Side chain choices in a minibinder against a phage gp6-like connector protein

An arginine stands out from a patch of leucines on the target, a phage gp6-like head-tail connector protein. Its charged tip can donate hydrogen bonds, while its long stem offers a surface for packing. A helical minibinder of 71 residues is modeled against this site.

Target sequence: MEKSVLPLLKARLGISTDVRDPLLNAIISGIGSDCENTYGITLEEGKPEHILFVLDWATWKYQHPEDGTTPRSIQFRLKNLIIGKVGVSNEQSDVG

Starting binder sequence: SEAERAETREMVSTTKAVLALMEEFIAGNQAILRASSDGDVRAEAEREINNFRHTHRALMGILHRLQAALA

The two are predicted to dock like this:
């Protein structure tokens, strides 16, 4: 996820240096982990819907570091991902 | 290297697909503006359009740089 999103995220935020890469990667990784651990959703770099979702959410998190809220468009897309996965018992392993 | 070029080609393909999705979301929010007279609904749709247009411009810039790197 980080390889695909980090360049796009830096461009979206107007960041041209590498100094903040560890922070940006932590945000991206945290979104992926939250999706897997909380919602059972595995985000895939091959899926444009997942890339845009992470990009938008990471942009918000970076711009609002003290705000625990999430924009309604992100909440709506998260709910759509969850609805598509919840109630279907085709489990991917949570391990790993 | 070949590995770097392959990664760049994948990134070009992904970036194009993400741009196409943003165009769909912009169109959806524009349809909301045409359908609603509620000020709060319209303001949110305008914020979404603004955000997706900003992201679209940034990704177009990245796409052009990636394509130049493959030339």
């Amino acid at each position: 996820m980080e390889k695909s999103v980090l360049p796009l995220l830096k461009a979206r935020l107007g960041i041209s240096t590498d100094v903040r890469d560890p922070l940006l990667n932590a945000i991206i990784s945290g979104i992926g982990s939250d999706c897997e651990n909380t919602y059972g959703i595995t985000l895939e770099e091959g899926k444009p819907e997942h890339i845009l979702f992470v990009l938008d959410w990471a942009t918000w998190k970076y711009q609002h570091p003290e705000d625990g809220t999430t924009p309604r468009s992100i909440q709506f897309r998260l709910k759509n991902l969850i609805i598509g996965k919840v109630g279907v018992s085709n489990e991917q392993s949570d391990v790993g | 290297s070949e590995a770097e070029r392959a990664e760049t080609r994948e990134m070009v393909s992904t970036t194009k697909a993400v741009l196409a999705l943003m165009e769909e979301f912009i169109a959806g929010n524009q349809a909301i503006l045409r359908a609603s007279s509620d000020g709060d609904v319209r303001a949110e749709a305008e914020r979404e359009i603004n955000n997706f247009r900003h992201t679209h411009r940034a990704l177009m810039g990245i796409l052009h740089r990636l394509q130049a790197a493959l030339a």

All structures here are models, and the effects on binding are computed estimates that have not been tested by experiment.

The binder's first helix lays Ala17, Val18, Leu21, Met22 and Phe25 across the region of target Pro48 and Leu52. Its second helix surrounds the arginine, target Arg12, with Asn51, His54 and Thr55, then continues over target Leu8 and Ala11. Each round changes the template, meaning the best design so far, and is compared with it.

Round 1 makes M22I+A71Q, and the pair ranks far higher than the start. Binder Met22 rests against target Leu52, and isoleucine keeps that contact. Binder position 71, at the end of the chain, has no lasting contact with the target as either alanine or glutamine. A compact, less flexible hydrophobic side chain may fit Leu52 better, although neither substitution is tried alone. Both enter the template.

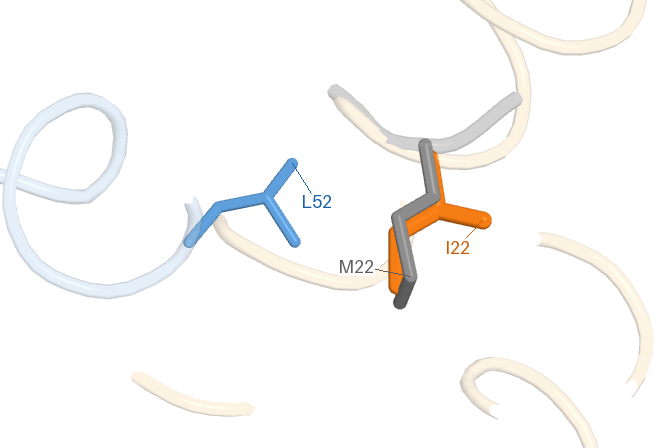
M22I beside target Leu52, with the old side chain in gray, the new one in orange and the target residue in blue. Only one of the repeated predictions is pictured each time, with dashes for its possible hydrogen bonds; the discussion ignores those that don't recur across predictions.

In round 2, A17I+F52W is strongly disfavored by the calculation. In the template, binder Ala17 meets target Pro48, and binder Phe52 meets target Leu52. The variant cannot be placed reliably on the target, so its contacts are unknown. Both substitutions add bulk where the proteins already touch, which suggests crowding, but either could be responsible. The template is unchanged.

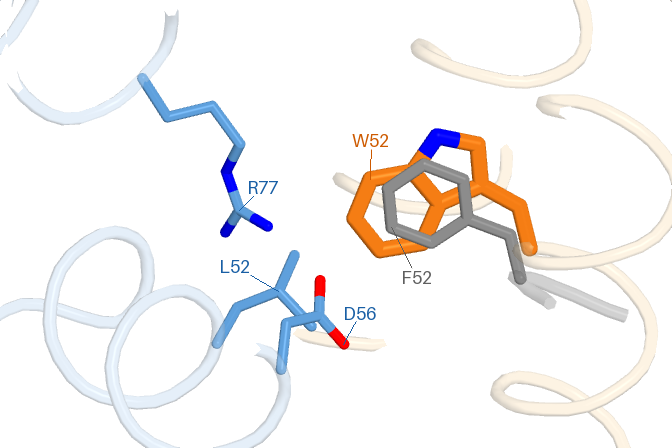
F52W with target Leu52, Asp56 and Arg77.

Round 3 tries I22E, which ranks far lower. Binder Ile22 lies against target Leu52, whereas the glutamate variant has no dependable binding arrangement. A carboxylate is costly to remove from water, and a leucine side chain offers it neither a countercharge nor a hydrogen bond. The position appears to need a nonpolar residue, and isoleucine stays.

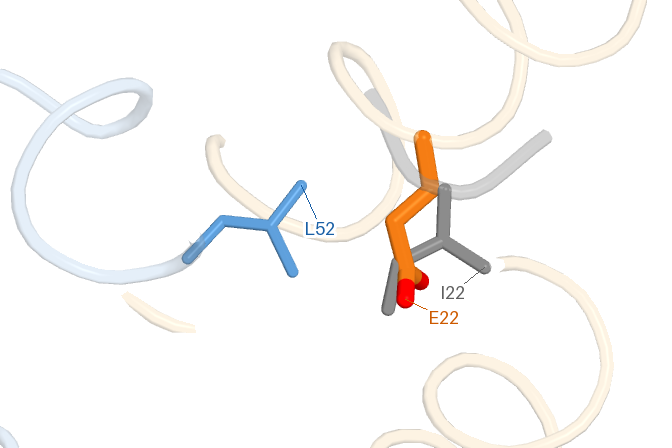
I22E next to target Leu52.

F25Y, in round 4, is favored by the calculation. Binder Phe25 contacts target Leu52 and Arg77, while the tyrosine keeps steady contact only with Leu52. The added hydroxyl may suit the border between a hydrophobic patch and its polar surroundings, but no new hydrogen bond appears, and the contacts do not explain the gain. Tyr25 joins Ile22 and Gln71 in the template.

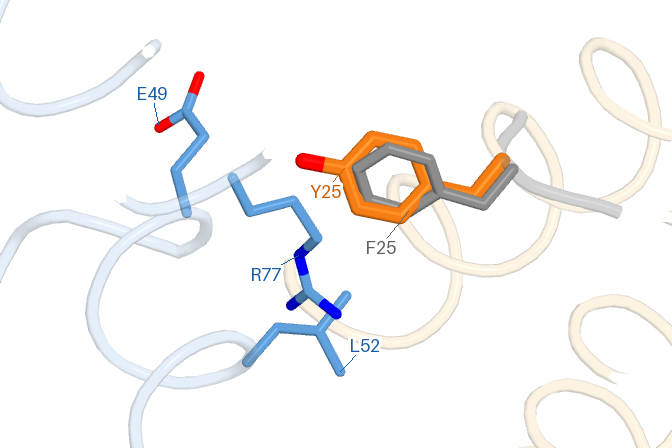
F25Y among target Glu49, Leu52 and Arg77.

Round 5 introduces A58Y, predicted to be severely damaging. The methyl group of binder Ala58, on the second helix, sits against target Ala11. With tyrosine there, the model finds no convincing placement for the binder. Facing alanines let helices approach closely, so there is probably too little room for an aromatic ring. Alanine is retained.

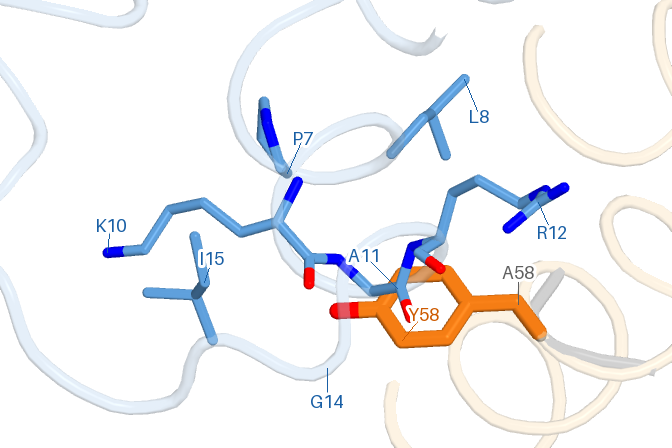
A58Y laid onto the template's pose, with nearby target residues including Leu8, Ala11 and Arg12.

The calculation strongly disfavors L59F in round 6. Binder Leu59 nestles against target Leu8 and Leu55, and the phenylalanine variant gives no trustworthy complex to inspect. Both side chains are hydrophobic, so the likely difficulty is shape: a broad, rigid ring may not fit where a forked aliphatic chain does. The template keeps leucine.

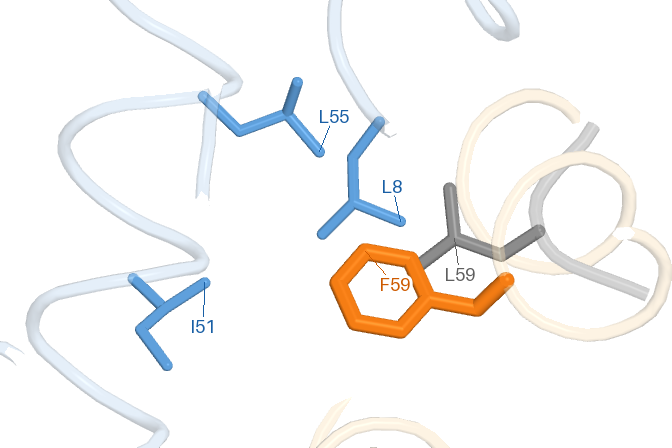
L59F with target Leu8, Ile51 and Leu55.

Round 7 combines E7Y+T15V and ranks about level with the template. On the first helix, binder Glu7 forms a salt bridge with target Lys3, which tyrosine only grazes. Binder position 15 makes marginal contact with target Leu8 as either threonine or valine. Nearby, binder Met11 loses its packing against target Ser4, Pro7 and Leu8. These contacts seem to contribute little, unless the substitutions offset each other. Neither is carried forward.

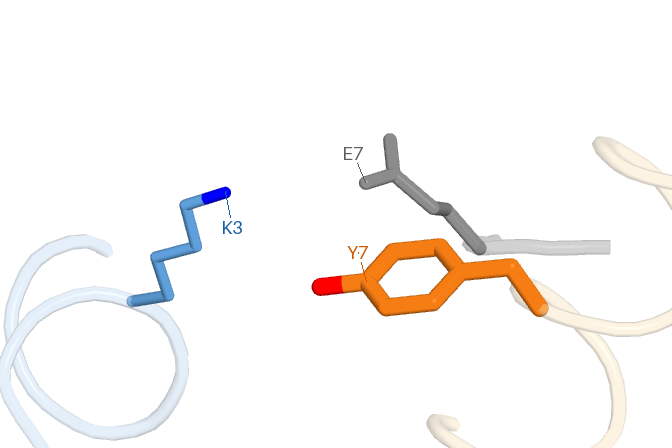
E7Y beside target Lys3.

In round 8, Y25G+N51S ranks lower. Glycine removes the binder ring that covers target Leu52, and it is also a poor helix former. Binder Asn51 hydrogen bonds to target Arg12, which the shorter serine scarcely reaches. Elsewhere, binder Glu48 gives up packing against target Ser73 and gains a salt bridge to target Arg77, which binder Phe52 now touches too. Either trimmed side chain could account for the decline, and the template keeps Tyr25 and Asn51.

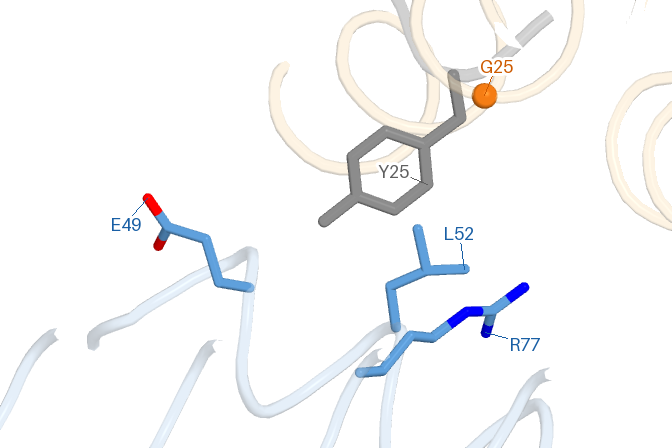
Y25G with target Glu49, Leu52 and Arg77.

Round 9 pairs N51Y+L59V, and the calculation disfavors the result. Binder Tyr51 gives up the asparagine's hydrogen bond to target Arg12, instead lying against Arg12 and Asp56 and hydrogen bonding to the aspartate. Binder Val59 still touches target Leu8 but falls short of Leu55. Binder Ala58 gains contact with target Arg12, while binder Met11 loses its packing. The missing Leu55 contact is a plausible cause, though its effect cannot be separated from that of the tyrosine. The pair is set aside.

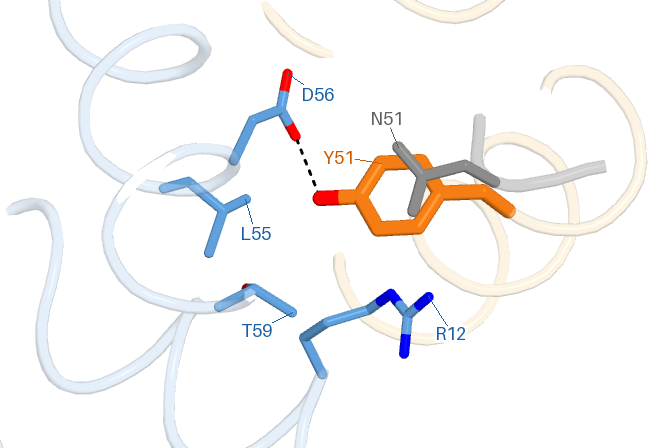
N51Y among target Arg12, Leu55, Asp56 and Thr59.

H54F is predicted to be tolerated in round 10, with essentially no change in rank. Binder His54 both leans on target Arg12 and hydrogen bonds to it. Phenylalanine preserves the packing but has no polar atom for the bond. This suggests that the hydrogen bond is dispensable so long as a side chain still lies along the arginine. With no clear gain, histidine remains.

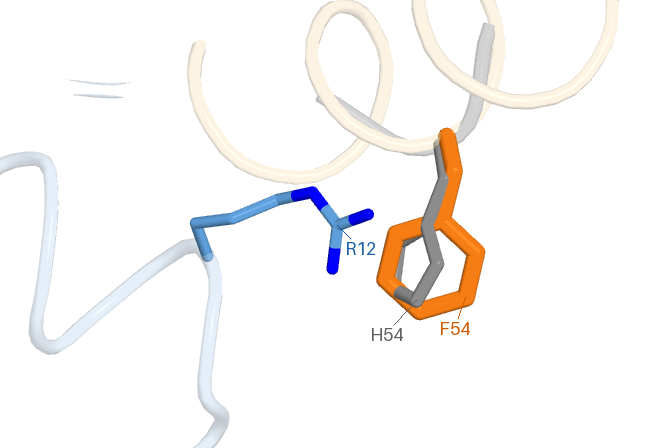
H54F against target Arg12.

Round 11 makes H54Y+T55Y, which ranks far lower. Binder His54 and Thr55 each hydrogen bond to target Arg12, and the tyrosines keep only their packing against it. Binder Tyr55 still touches target Leu55 and forms hydrogen bonds to target Asp56 and Thr59. Binder Asn51 also bonds to that aspartate, while binder Glu48 loses its packing against target Ser73.

New hydrogen bonds, then, do not guarantee better predicted binding. Since position 54 accepts phenylalanine, suspicion falls on replacing the small Thr55 with a large ring, but that substitution is not tested alone. Neither tyrosine is kept.

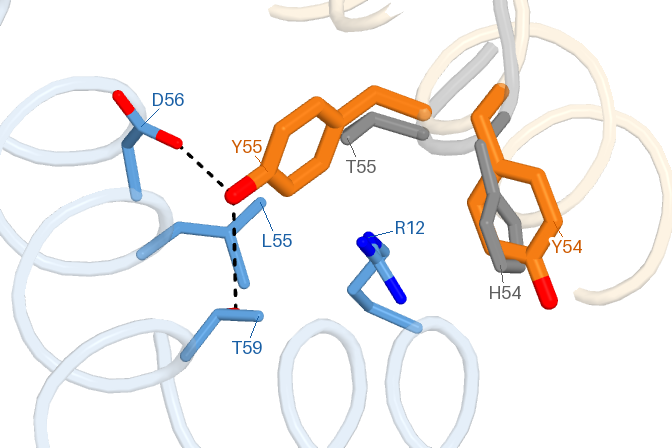
H54Y+T55Y with target Arg12, Leu55, Asp56 and Thr59.

In round 12, A35E leaves the ranking about where it was. Binder position 35, on the first helix, makes no persistent contact with the target before or after the substitution, so the new charge probably stays in water. Binder Met11 loses touch with target Ser4 at no apparent cost. The template stays as it is.

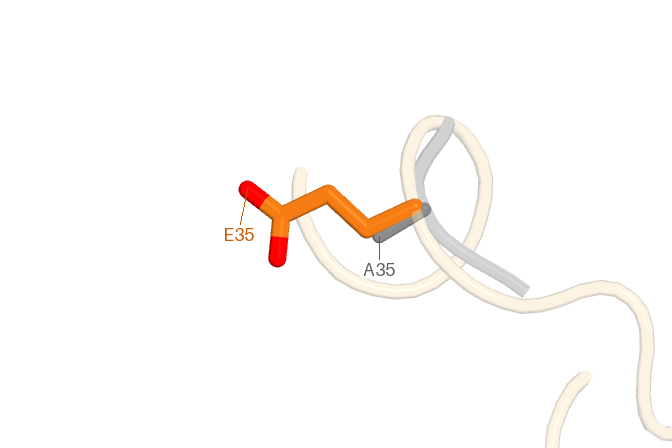
A35E on the binder, with no target residue near enough to be drawn.

Y25W+E44D, in round 13, is predicted to be damaging. Binder Tyr25 covers target Leu52, whereas tryptophan settles against target Arg77 instead. On the second helix, binder Glu44 only brushes target Arg72 and Ser73, and aspartate forms a salt bridge with Arg72. As in round 8, a lower rank accompanies the departure of position 25 from Leu52. That points to the value of this contact, although a second substitution clouds both comparisons. The pair is not adopted.

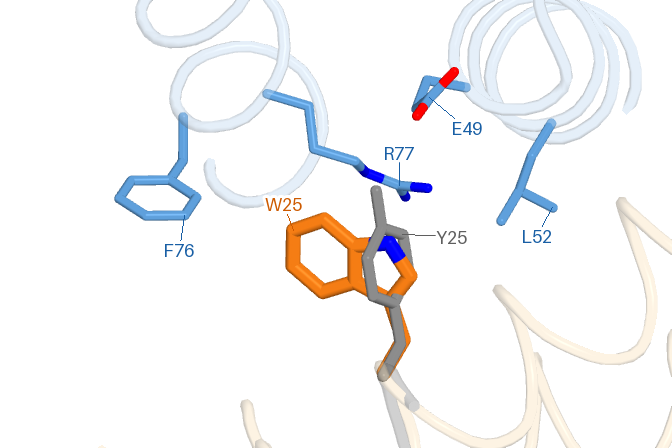
Y25W among target Glu49, Leu52, Phe76 and Arg77.

Round 14 tries F52L+H54E, and the calculation treats it as roughly neutral. In the current template, binder Phe52 makes only glancing contact with target Leu52, Asp56 and Arg77, and leucine skims just the latter two. Binder Glu54 keeps the packing against target Arg12 and replaces the histidine's hydrogen bond with a salt bridge, while binder Ala58 also reaches that arginine. Binder Glu48 gains a salt bridge to target Arg77 but comes close to the negative charge of target Asp56. Attraction and repulsion may roughly cancel, and the template is unchanged.

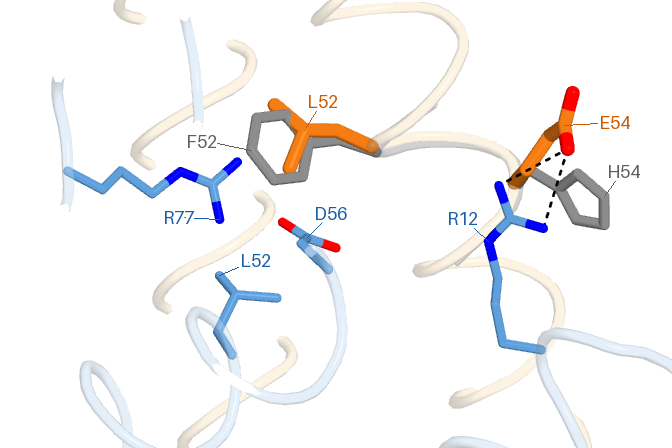
F52L+H54E with target Arg12, Leu52, Asp56 and Arg77.

In round 15, L59M ranks far below the template. Methionine at this binder position retains contact with target Leu8 but loses Leu55, just as valine does. Again binder Ala58 gains contact with target Arg12, and binder Met11 comes away from target Ser4, Pro7 and Leu8. The same Met11 loss carries no evident penalty in round 7, so the poorer fit against Leu55 is the likelier explanation. Leucine stays.

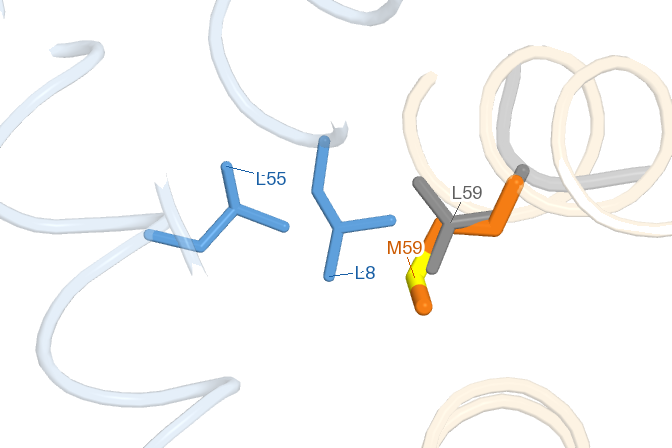
L59M beside target Leu8 and Leu55.

Round 16 introduces L21W, which is heavily disfavored. Tryptophan touches the same target residues as binder Leu21, namely Pro48, Glu49 and Leu52, but the binder shifts on the target. Binder Tyr25 leaves target Leu52, binder Met11 leaves target Leu8, and binder Asn51 loses its hydrogen bond to target Arg12. Binder Arg47 also ends up near the like charge of target Arg72. Binder Thr14 and Phe52 gain packing against target Ile51 and Arg77 respectively, apparently too little to compensate. The large ring seems to make room for itself at the expense of the wider interface, and it is not kept.

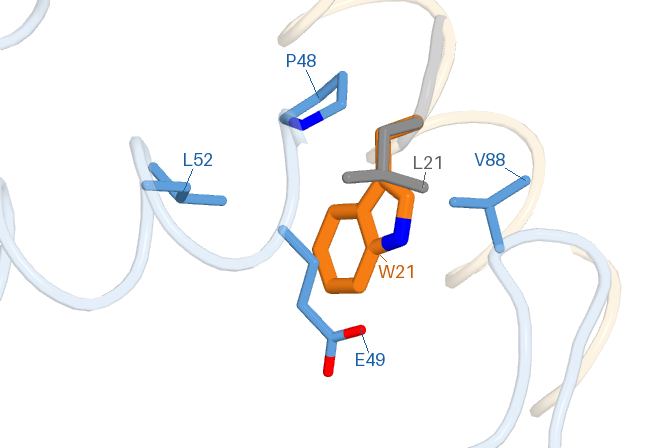
L21W with target Pro48, Glu49, Leu52 and Val88, the template binder laid onto the variant's pose.

L59Q, in round 17, is predicted to be highly damaging. Binder Leu59 spans target Leu8 and Leu55, while the glutamine variant has no reliably modeled position. Glutamine is close to leucine in size, but its polar amide would find no partner on those side chains. Together with the phenylalanine, valine and methionine variants, this suggests a site that selects for both the shape and the nonpolar character of leucine, which is retained.

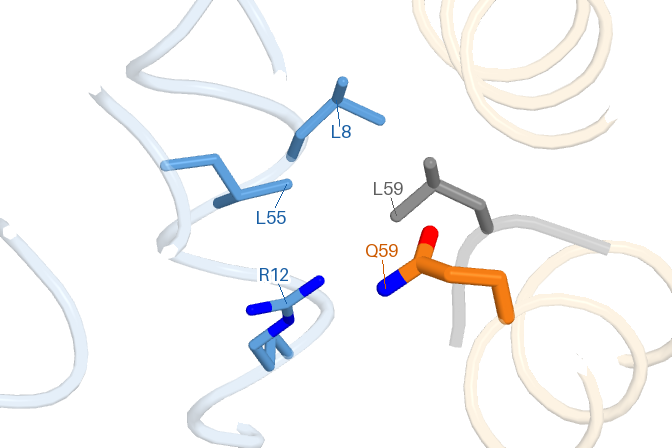
L59Q with target Leu8, Arg12 and Leu55.

The best design overall is the template from round 4, carrying M22I+F25Y+A71Q. It ranks far higher than the start, and its interface is predicted with confidence.

Final binder sequence: SEAERAETREMVSTTKAVLALIEEYIAGNQAILRASSDGDVRAEAEREINNFRHTHRALMGILHRLQAALQ

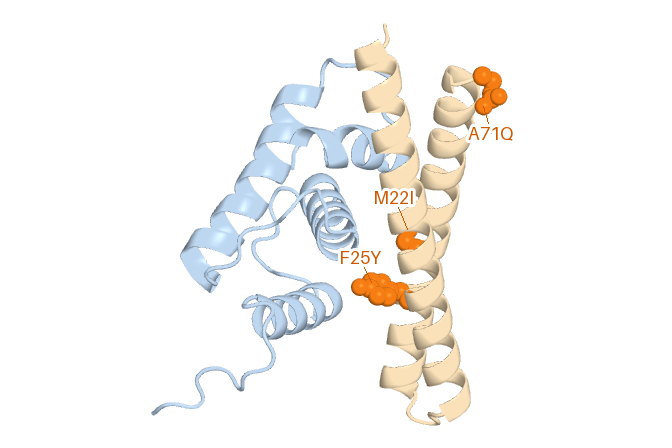
The whole final complex, with the target in pale blue, the binder in pale orange and the side chains of M22I+F25Y+A71Q as orange spheres.

Against this target, the predictions favor closely fitted hydrophobic side chains in two areas. On the binder's first helix, Ala17, Val18, Leu21, Ile22 and Tyr25 cover the region of target Pro48 and Leu52. Position 21 does better with leucine than with tryptophan, position 22 calls for a nonpolar residue such as isoleucine, and position 25 does best with a tyrosine that stays on Leu52. On the second helix, the models favor a small Ala58 against target Ala11 and specifically Leu59 against target Leu8 and Leu55, with binder Ile62 packing alongside.

Around target Arg12, the favored arrangement keeps the modest polar side chains of binder Asn51 and Thr55, although the evidence for each comes from paired substitutions. Binder position 54 is more permissive, and the changes tried at positions 7, 15 and 35 make little difference. The predictions argue against added bulk where the helices already meet closely, against polar or charged groups facing the target's leucines, and against giving up fitted hydrophobic contacts in exchange for new hydrogen bonds or salt bridges.